# Mutating a minibinder against an Ead/Ea22-like family protein

The starting design was a 93-residue minibinder that laid its five-stranded sheet against the strands and loops of an Ead/Ea22-like family protein. All structures and binding outcomes described here came from computational prediction, not experiment.

Target sequence: MTVLPPLTEEDIEAIKSRRDQATPGPWKSFIEAREKTSGSDFIQTEGEDIYLTGATGADQDFIAHARQDIPRLIAEIERLRSISSLDR

Starting binder: MEVEELIKFVMEIVNEGYNVSLVFNVDGRIYYIRERKKNEDSYSVNIEIEDLETKEILIRRSILEVPEEELIDFLRILLEIFGGKSPILKIYQ

This is the structural model for those sequences.
């Protein structure tokens, strides 16, 4: 029964900073058996492939999709906060 | 399939936007050579070499922004080095 505190503007700016410093998206998860590749599982990026030692396929999928999901969530948070501000 | 015909096929598929992996099993090692198109005039190559006995990755290398003619030359050298051993091809997107 723990309620997390709301994201502050400083929290959002820190998240955006990490988003902007990371290799650009889209990121795509390749799992050998599922995508019919050969060799290690990897995340494909605009730059180097990312290899995750110790990750499950689900971990890798989550990480790869976060590259697209986090910008969308931040944009939605900002949109909703903008609407709430106008309603004051 | 002759070397030049295989290279032509690989390049056609890569130019359509797919990843193509060539997989060679030679002298107790598995070579995974993956290429894809990055831009109109550039490609990337990813190389993994696996020890068949230990399953450990011995080499993992990436080469970014490779021009088309250099990729073709690389593929030709690779296929000639492995001397008539046909790779397994994996094509995926």
């Amino acid at each position: 029964m723990t309620v997390l505190p709301p994201l502050t503007e400083e929290d959002i700016e820190a998240i955006k900073s990490r988003r902007d410093q990371a290799t650009p998206g889209p990121w795509k998860s390749f799992i050998e058996a599922r995508e019919k590749t050969s060799g290690s599982d990897f995340i494909q990026t605009e730059g180097e492939d990312i290899y995750l030692t110790g990750a499950t396929g689900a971990d890798q999928d989550f990480i790869a999709h976060a590259r697209q999901d986090i910008p969308r969530l931040i944009a939605e948070i900002e949109r909703l906060r903008s609407i709430s501000s106008l309603d004051r | 399939m002759e070397v030049e015909e295989l290279i032509k096929f690989v390049m056609e598929i890569v130019n359509e936007g797919y990843n193509v992996s060539l997989v060679f099993n030679v002298d107790g090692r598995i070579y995974y050579i993956r290429e894809r198109k990055k831009n109109e005039d550039s490609y990337s190559v990813n190389i993994e070499i696996e020890d068949l006995e230990t399953k450990e990755i011995l080499i993992r290398r990436s080469i970014l922004e490779v021009p088309e003619e250099e990729l073709i030359d690389f593929l030709r050298i690779l296929l000639e080095i492995f001397g008539g051993k046909s790779p397994i091809l994996k094509i995926y997107q």

On binder strand 2, R34 formed a salt bridge with target D49, hydrogen-bonded to Y51 and packed against F42, while R36 and K38 bonded to the target backbone at T45 and E46. Binder E48 and R60 shared the target's S40, and binder Y92 rested on target F30 and T37. Each trial mutated the best design so far, called the parent.

## Trial 1: E48->Y, R60->L, K90->R

These mutations were expected to reduce affinity sharply, and the parent was kept. Binder E48 and R60 had both hydrogen-bonded to target S40, whereas K90 only grazed the nearby loop. The variant had no reliable docked position, perhaps because a bulky ring and a nonpolar leucine could not reproduce those bonds.

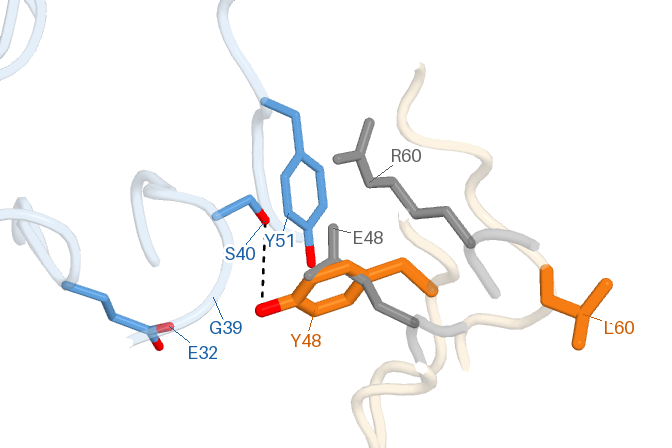
Binder E48->Y and R60->L near target G39, S40 and Y51, with old side chains gray, new ones orange and target residues blue. Each close-up shows one of several predicted models, with close polar atoms joined by dashes; the discussion ignores those that don't recur across predictions.

## Trial 2: L64->A, Y92->G

Computed binding fell steeply, so neither mutation was retained. Binder L64 had covered target G47 and E48, and Y92 had covered F30 and T37. Trimming both probably removed too much packing surface, and no dependable complex emerged.

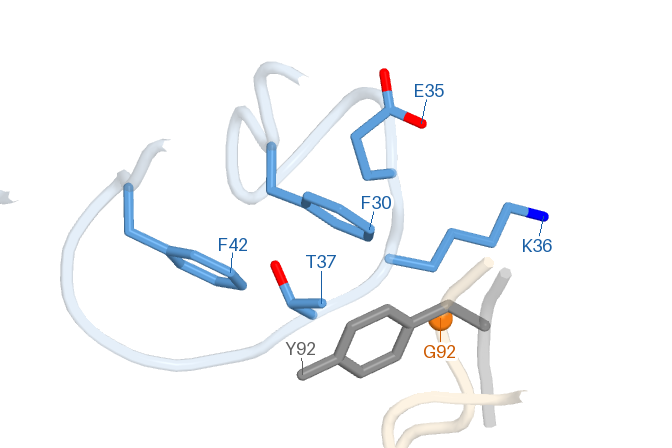
Binder Y92->G beside target F30, T37 and F42.

## Trial 3: R36->Q, R60->W, L64->H

This variant was expected to be a weaker binder and was dropped. The binder's arginines had bonded to the target's T45 backbone and S40, and its leucine had touched G47 and E48. With the new placement uncertain, the loss could not be traced to one site.

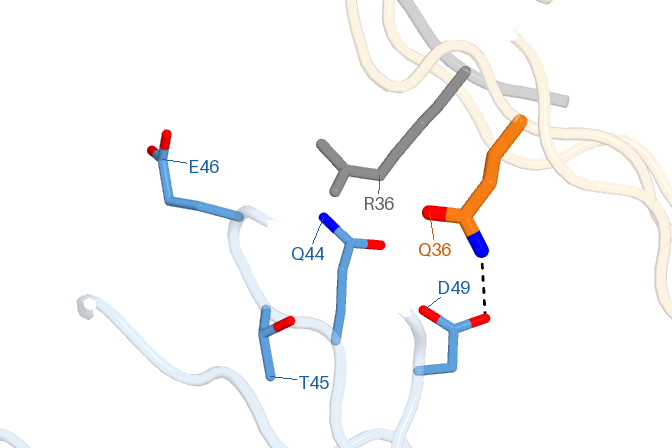
Binder R36->Q near target Q44, T45 and E46.

## Trial 4: Y18->G, R61->V, I77->L, Y92->F

Computed binding went down, leaving the parent in place. Binder F92 kept the tyrosine's packing and added target F42, but binder S62 lost its bond to target E48. The other mutated positions made no lasting target contact, so any effect they had was presumably indirect.

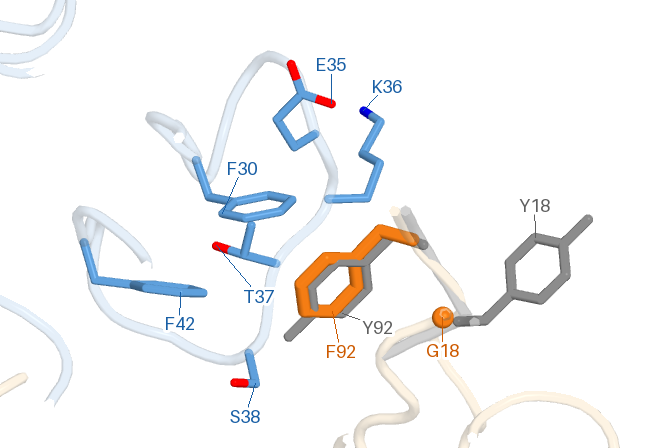
Binder Y92->F and Y18->G, with target F30, T37 and F42.

## Trial 5: S42->N, N46->A, F82->L

Together these were predicted to boost binding, and the variant became the parent. Binder N46, on strand 3, had hydrogen-bonded to target D49, which alanine merely brushed. Binder positions 42 and 82 stayed clear of the target. The contacts did not explain the gain.

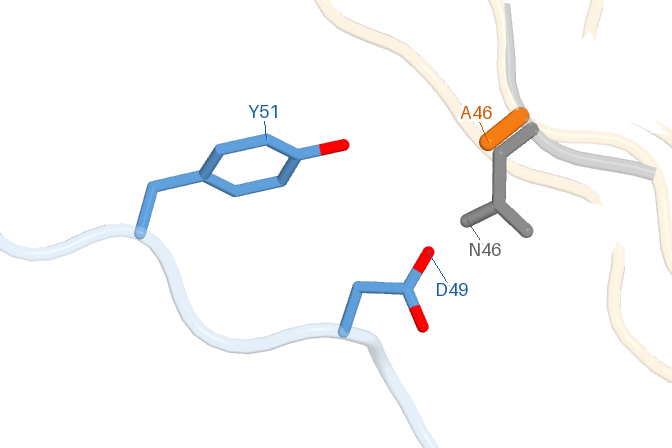
Binder N46->A beside target D49 and Y51.

## Trial 6: N19->D, R60->K, K90->R

This set was predicted to diminish binding severely and was discarded. Binder N19 had bonded to target Q44, R60 had engaged S40 and Y51, and K90 had been peripheral. No trustworthy arrangement was found. Lysine's shorter reach or aspartate's charge may have contributed.

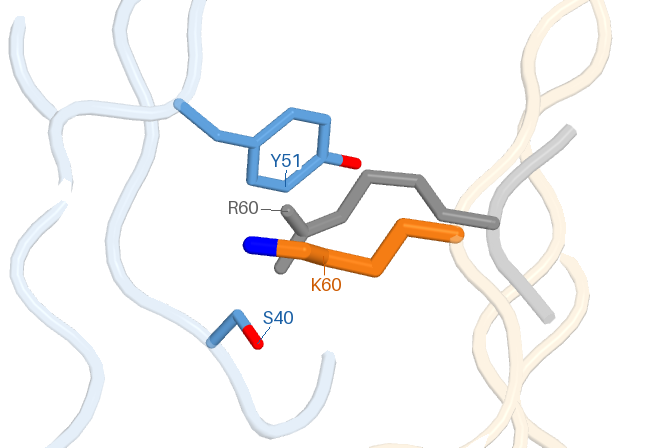
Binder R60->K near target S40 and Y51.

## Trial 7: S21->N, S44->N

The pair was expected to enhance affinity and was carried forward. Neither serine had held a steady contact. On binder strand 1, N21 now hydrogen-bonded to the backbone of target T37 and S38, and on strand 3, N44 bonded to that of E46. The longer amides plausibly spanned gaps that serine could not. Binder K90 also settled against target T37 and S38, although binder E48 lost its backbone bond to S40.

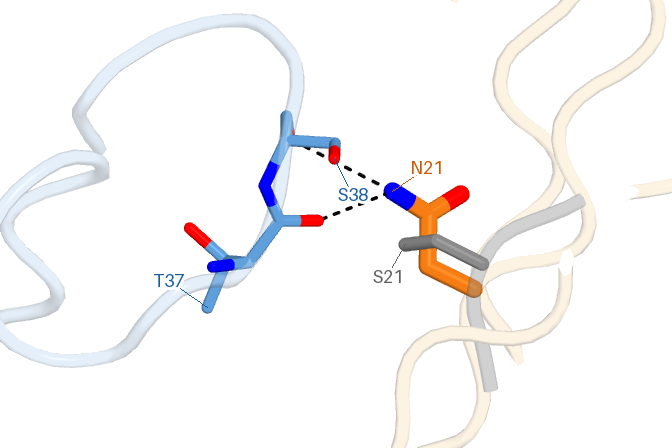
Binder S21->N beside target T37 and S38.

## Trial 8: E50->K, I57->V, I59->E, Y92->F

Computed binding went up, and all four mutations entered the parent. Binder E50 had made no steady contact, but K50 hydrogen-bonded to target S40, and binder E48 regained its backbone bond there. Binder F92 packed as tyrosine had, while positions 57 and 59 offered little or no contact. Fuller bonding around S40 was a likely, though unisolated, cause.

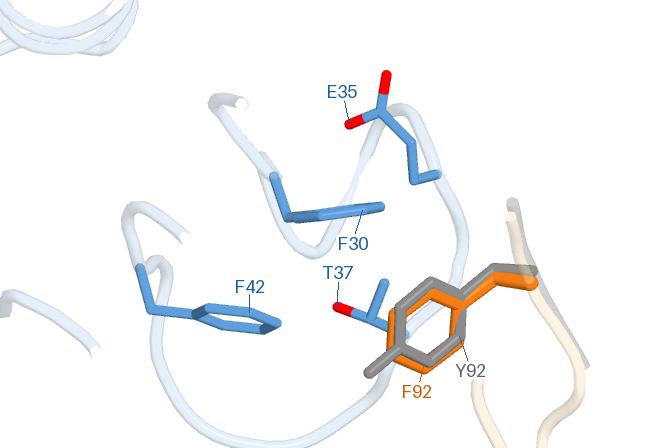
Binder Y92->F among target F30, T37 and F42.

## Trial 9: V14->L, N19->I, I33->V

Predicted affinity was essentially unchanged, so the parent stood. Binder position 19 traded its hydrogen bond with target Q44 for packing on F30, possibly an even exchange, and binder K38 lost its bond to target E46. The other two mutations lay outside the interface.

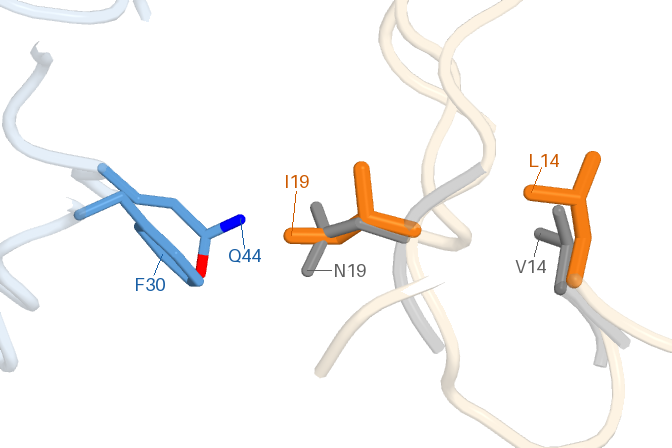
Binder N19->I and V14->L, with target F30 and Q44.

## Trial 10: N21->A, R36->Y, V45->I, K85->E

A weaker binder was expected from this combination, which was set aside. Binder A21, lacking an amide, gave up the bonds to target T37 and S38. Binder Y36 preserved arginine's contacts and added a backbone bond to target G47, but binder R34 and K38 lost their bonds to target Y51 and E46. These losses may have outweighed the gains. Binder positions 45 and 85 made no steady contact.

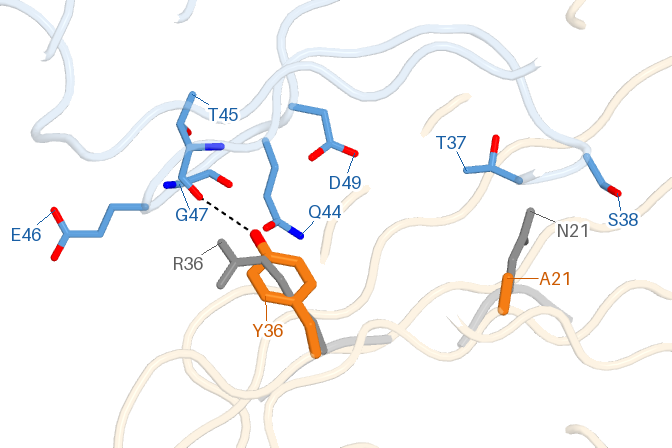
Binder R36->Y and N21->A, with target T37, S38, Q44, T45 and G47.

## Trial 11: Y32->F, R60->K, F92->Y

These mutations were expected to reduce affinity and were not kept. Both aromatic swaps preserved their packing. Binder K60 still lay against target Y51 but no longer bonded to S40, suggesting that arginine's longer, branched tip was needed to serve both.

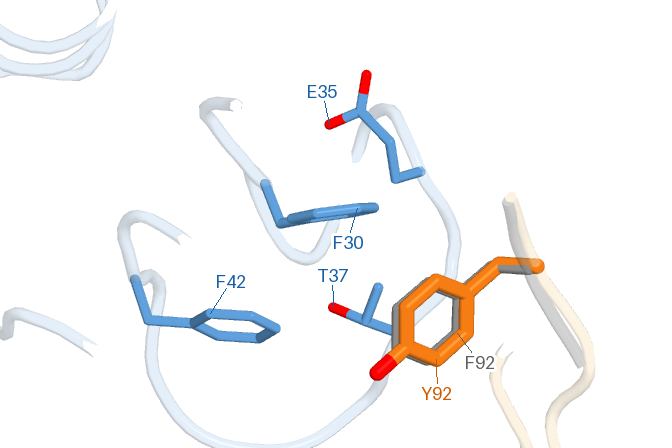
Binder F92->Y among target F30, T37 and F42.

## Trial 12: Y32->Q, K38->M

Computed binding declined, and the parent remained. Binder Q32 replaced ring packing on target S38 and G39 with a backbone bond to S38. Binder M38 still touched target E46 but had no amino group to donate a hydrogen bond. Binder N21, N44 and K50 also lost bonds, hinting at a wider loosening.

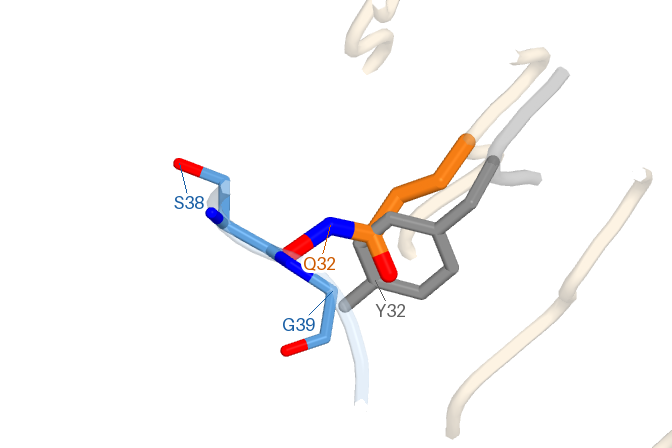
Binder Y32->Q beside target S38 and G39.

## Trial 13: N21->R, R34->K, N44->Y, E48->Q

The variant was expected to be a much weaker binder and was rejected. Binder R21 kept asparagine's bonds, and Y44 moved from target E46 to E48 and D49. Binder K34 retained the salt bridge but lost target Y51, while binder Q48 lost the S40 backbone and K50 let go of S40. Glutamine lacks glutamate's charge, so a weakened network around S40 was one plausible cause.

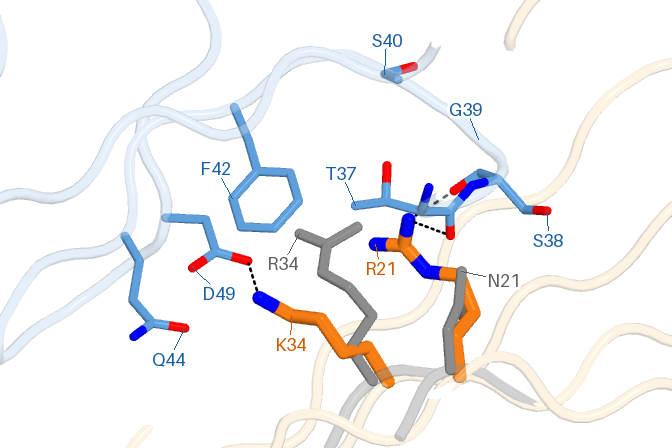
Binder N21->R and R34->K, with target T37, S38, F42 and D49.

## Trial 14: R36->E, R60->Q, L64->H

Predicted binding dropped heavily, and the parent was retained. The mutations replaced binder side chains that had contacted target Q44, T45, S40, Y51 and G47, and no credible docking resulted. Binder E36 may also have been repelled by the acidic target loop containing E46 and D49.

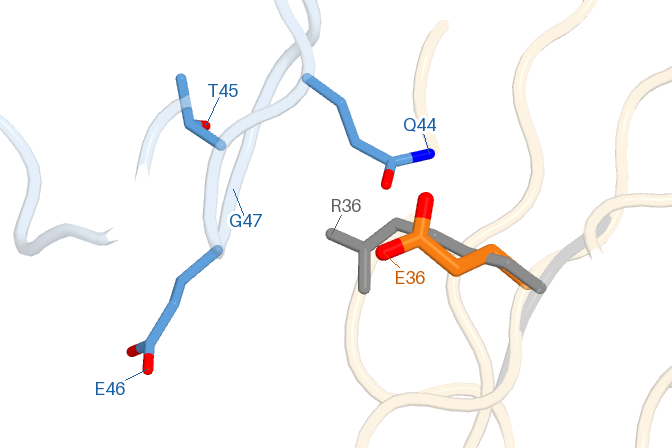
Binder R36->E near target Q44, T45 and E46, with the variant laid onto the earlier design's pose.

## Trial 15: V23->T, S62->A, L64->I

This trio was predicted to diminish binding and was not adopted. On binder strand 4, A62 touched target E48 but lacked serine's hydrogen-bonding hydroxyl, and I64 shifted from target G47 to E48. Binder T23, like valine, only skimmed target S38. Binder N44 and K90 gained backbone bonds while N21 and K50 lost their hydrogen bonds, suggesting a subtly shifted fit.

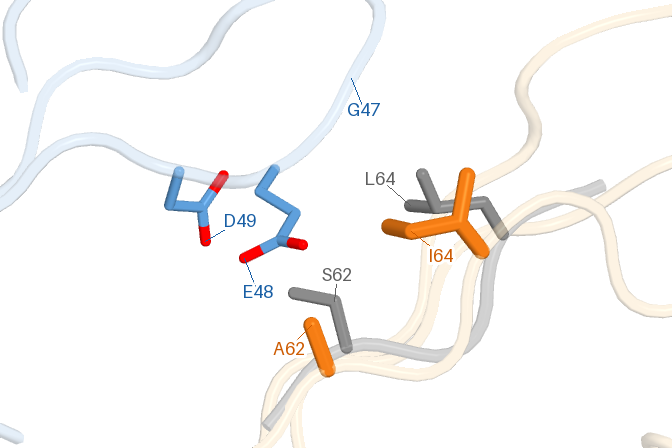
Binder L64->I and S62->A beside target G47, E48 and D49.

## Trial 16: N19->I, E35->V

Computed binding held about level, and the parent stayed. Binder I19 again exchanged target Q44 for F30, while binder position 35 made no steady contact either way. Position 19 therefore appeared to tolerate either chemistry.

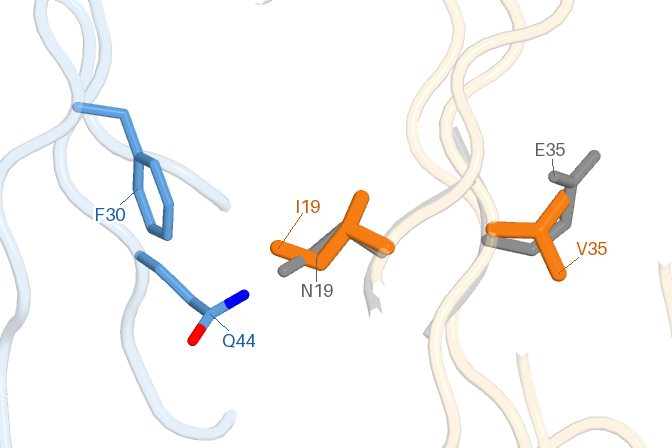
Binder N19->I and E35->V, with target F30 and Q44.

## What the predictions favored

The best design came from trial 8 and was expected to be a far stronger binder than the start, with a confidently modelled interface. It carried S21->N, S42->N, S44->N, N46->A, E50->K, I57->V, I59->E, F82->L and Y92->F.

Final binder: MEVEELIKFVMEIVNEGYNVNLVFNVDGRIYYIRERKKNEDNYNVAIEIKDLETKEVLERRSILEVPEEELIDFLRILLEILGGKSPILKIFQ

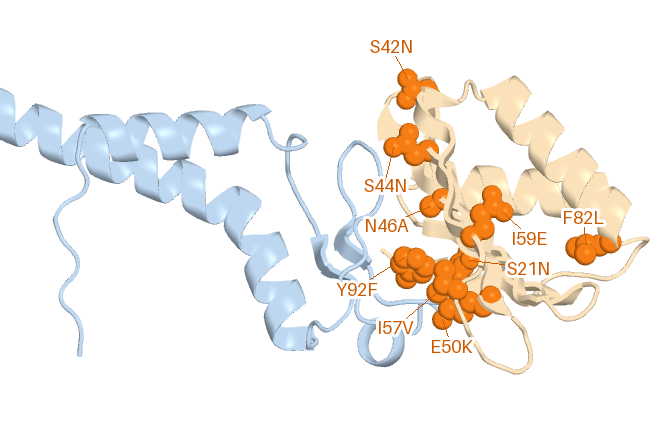
The final complex, with the target pale blue, the binder pale orange and side chains that differ from the start as orange spheres.

Because mutations came in groups, individual preferences remained inferences. The predictions favored polar side chains long enough to reach the target's loop backbone: binder N21 for target T37 and S38, R36 for T45, and K38 and N44 for E46. They also favored binder E48, K50 and R60 around target S40, R34 bridging target D49 and Y51, and the hydroxyl of S62 facing target E48.

For packing, they favored aromatic rings at binder position 32, over target S38 and G39, and at 92, over F30, T37 and F42, with leucine at 64 against G47. Binder position 19 accepted asparagine or isoleucine. The changes to avoid were stripping those packing side chains, placing an acid at binder position 36, and replacing binder R34, E48 or R60, even with chemically similar residues.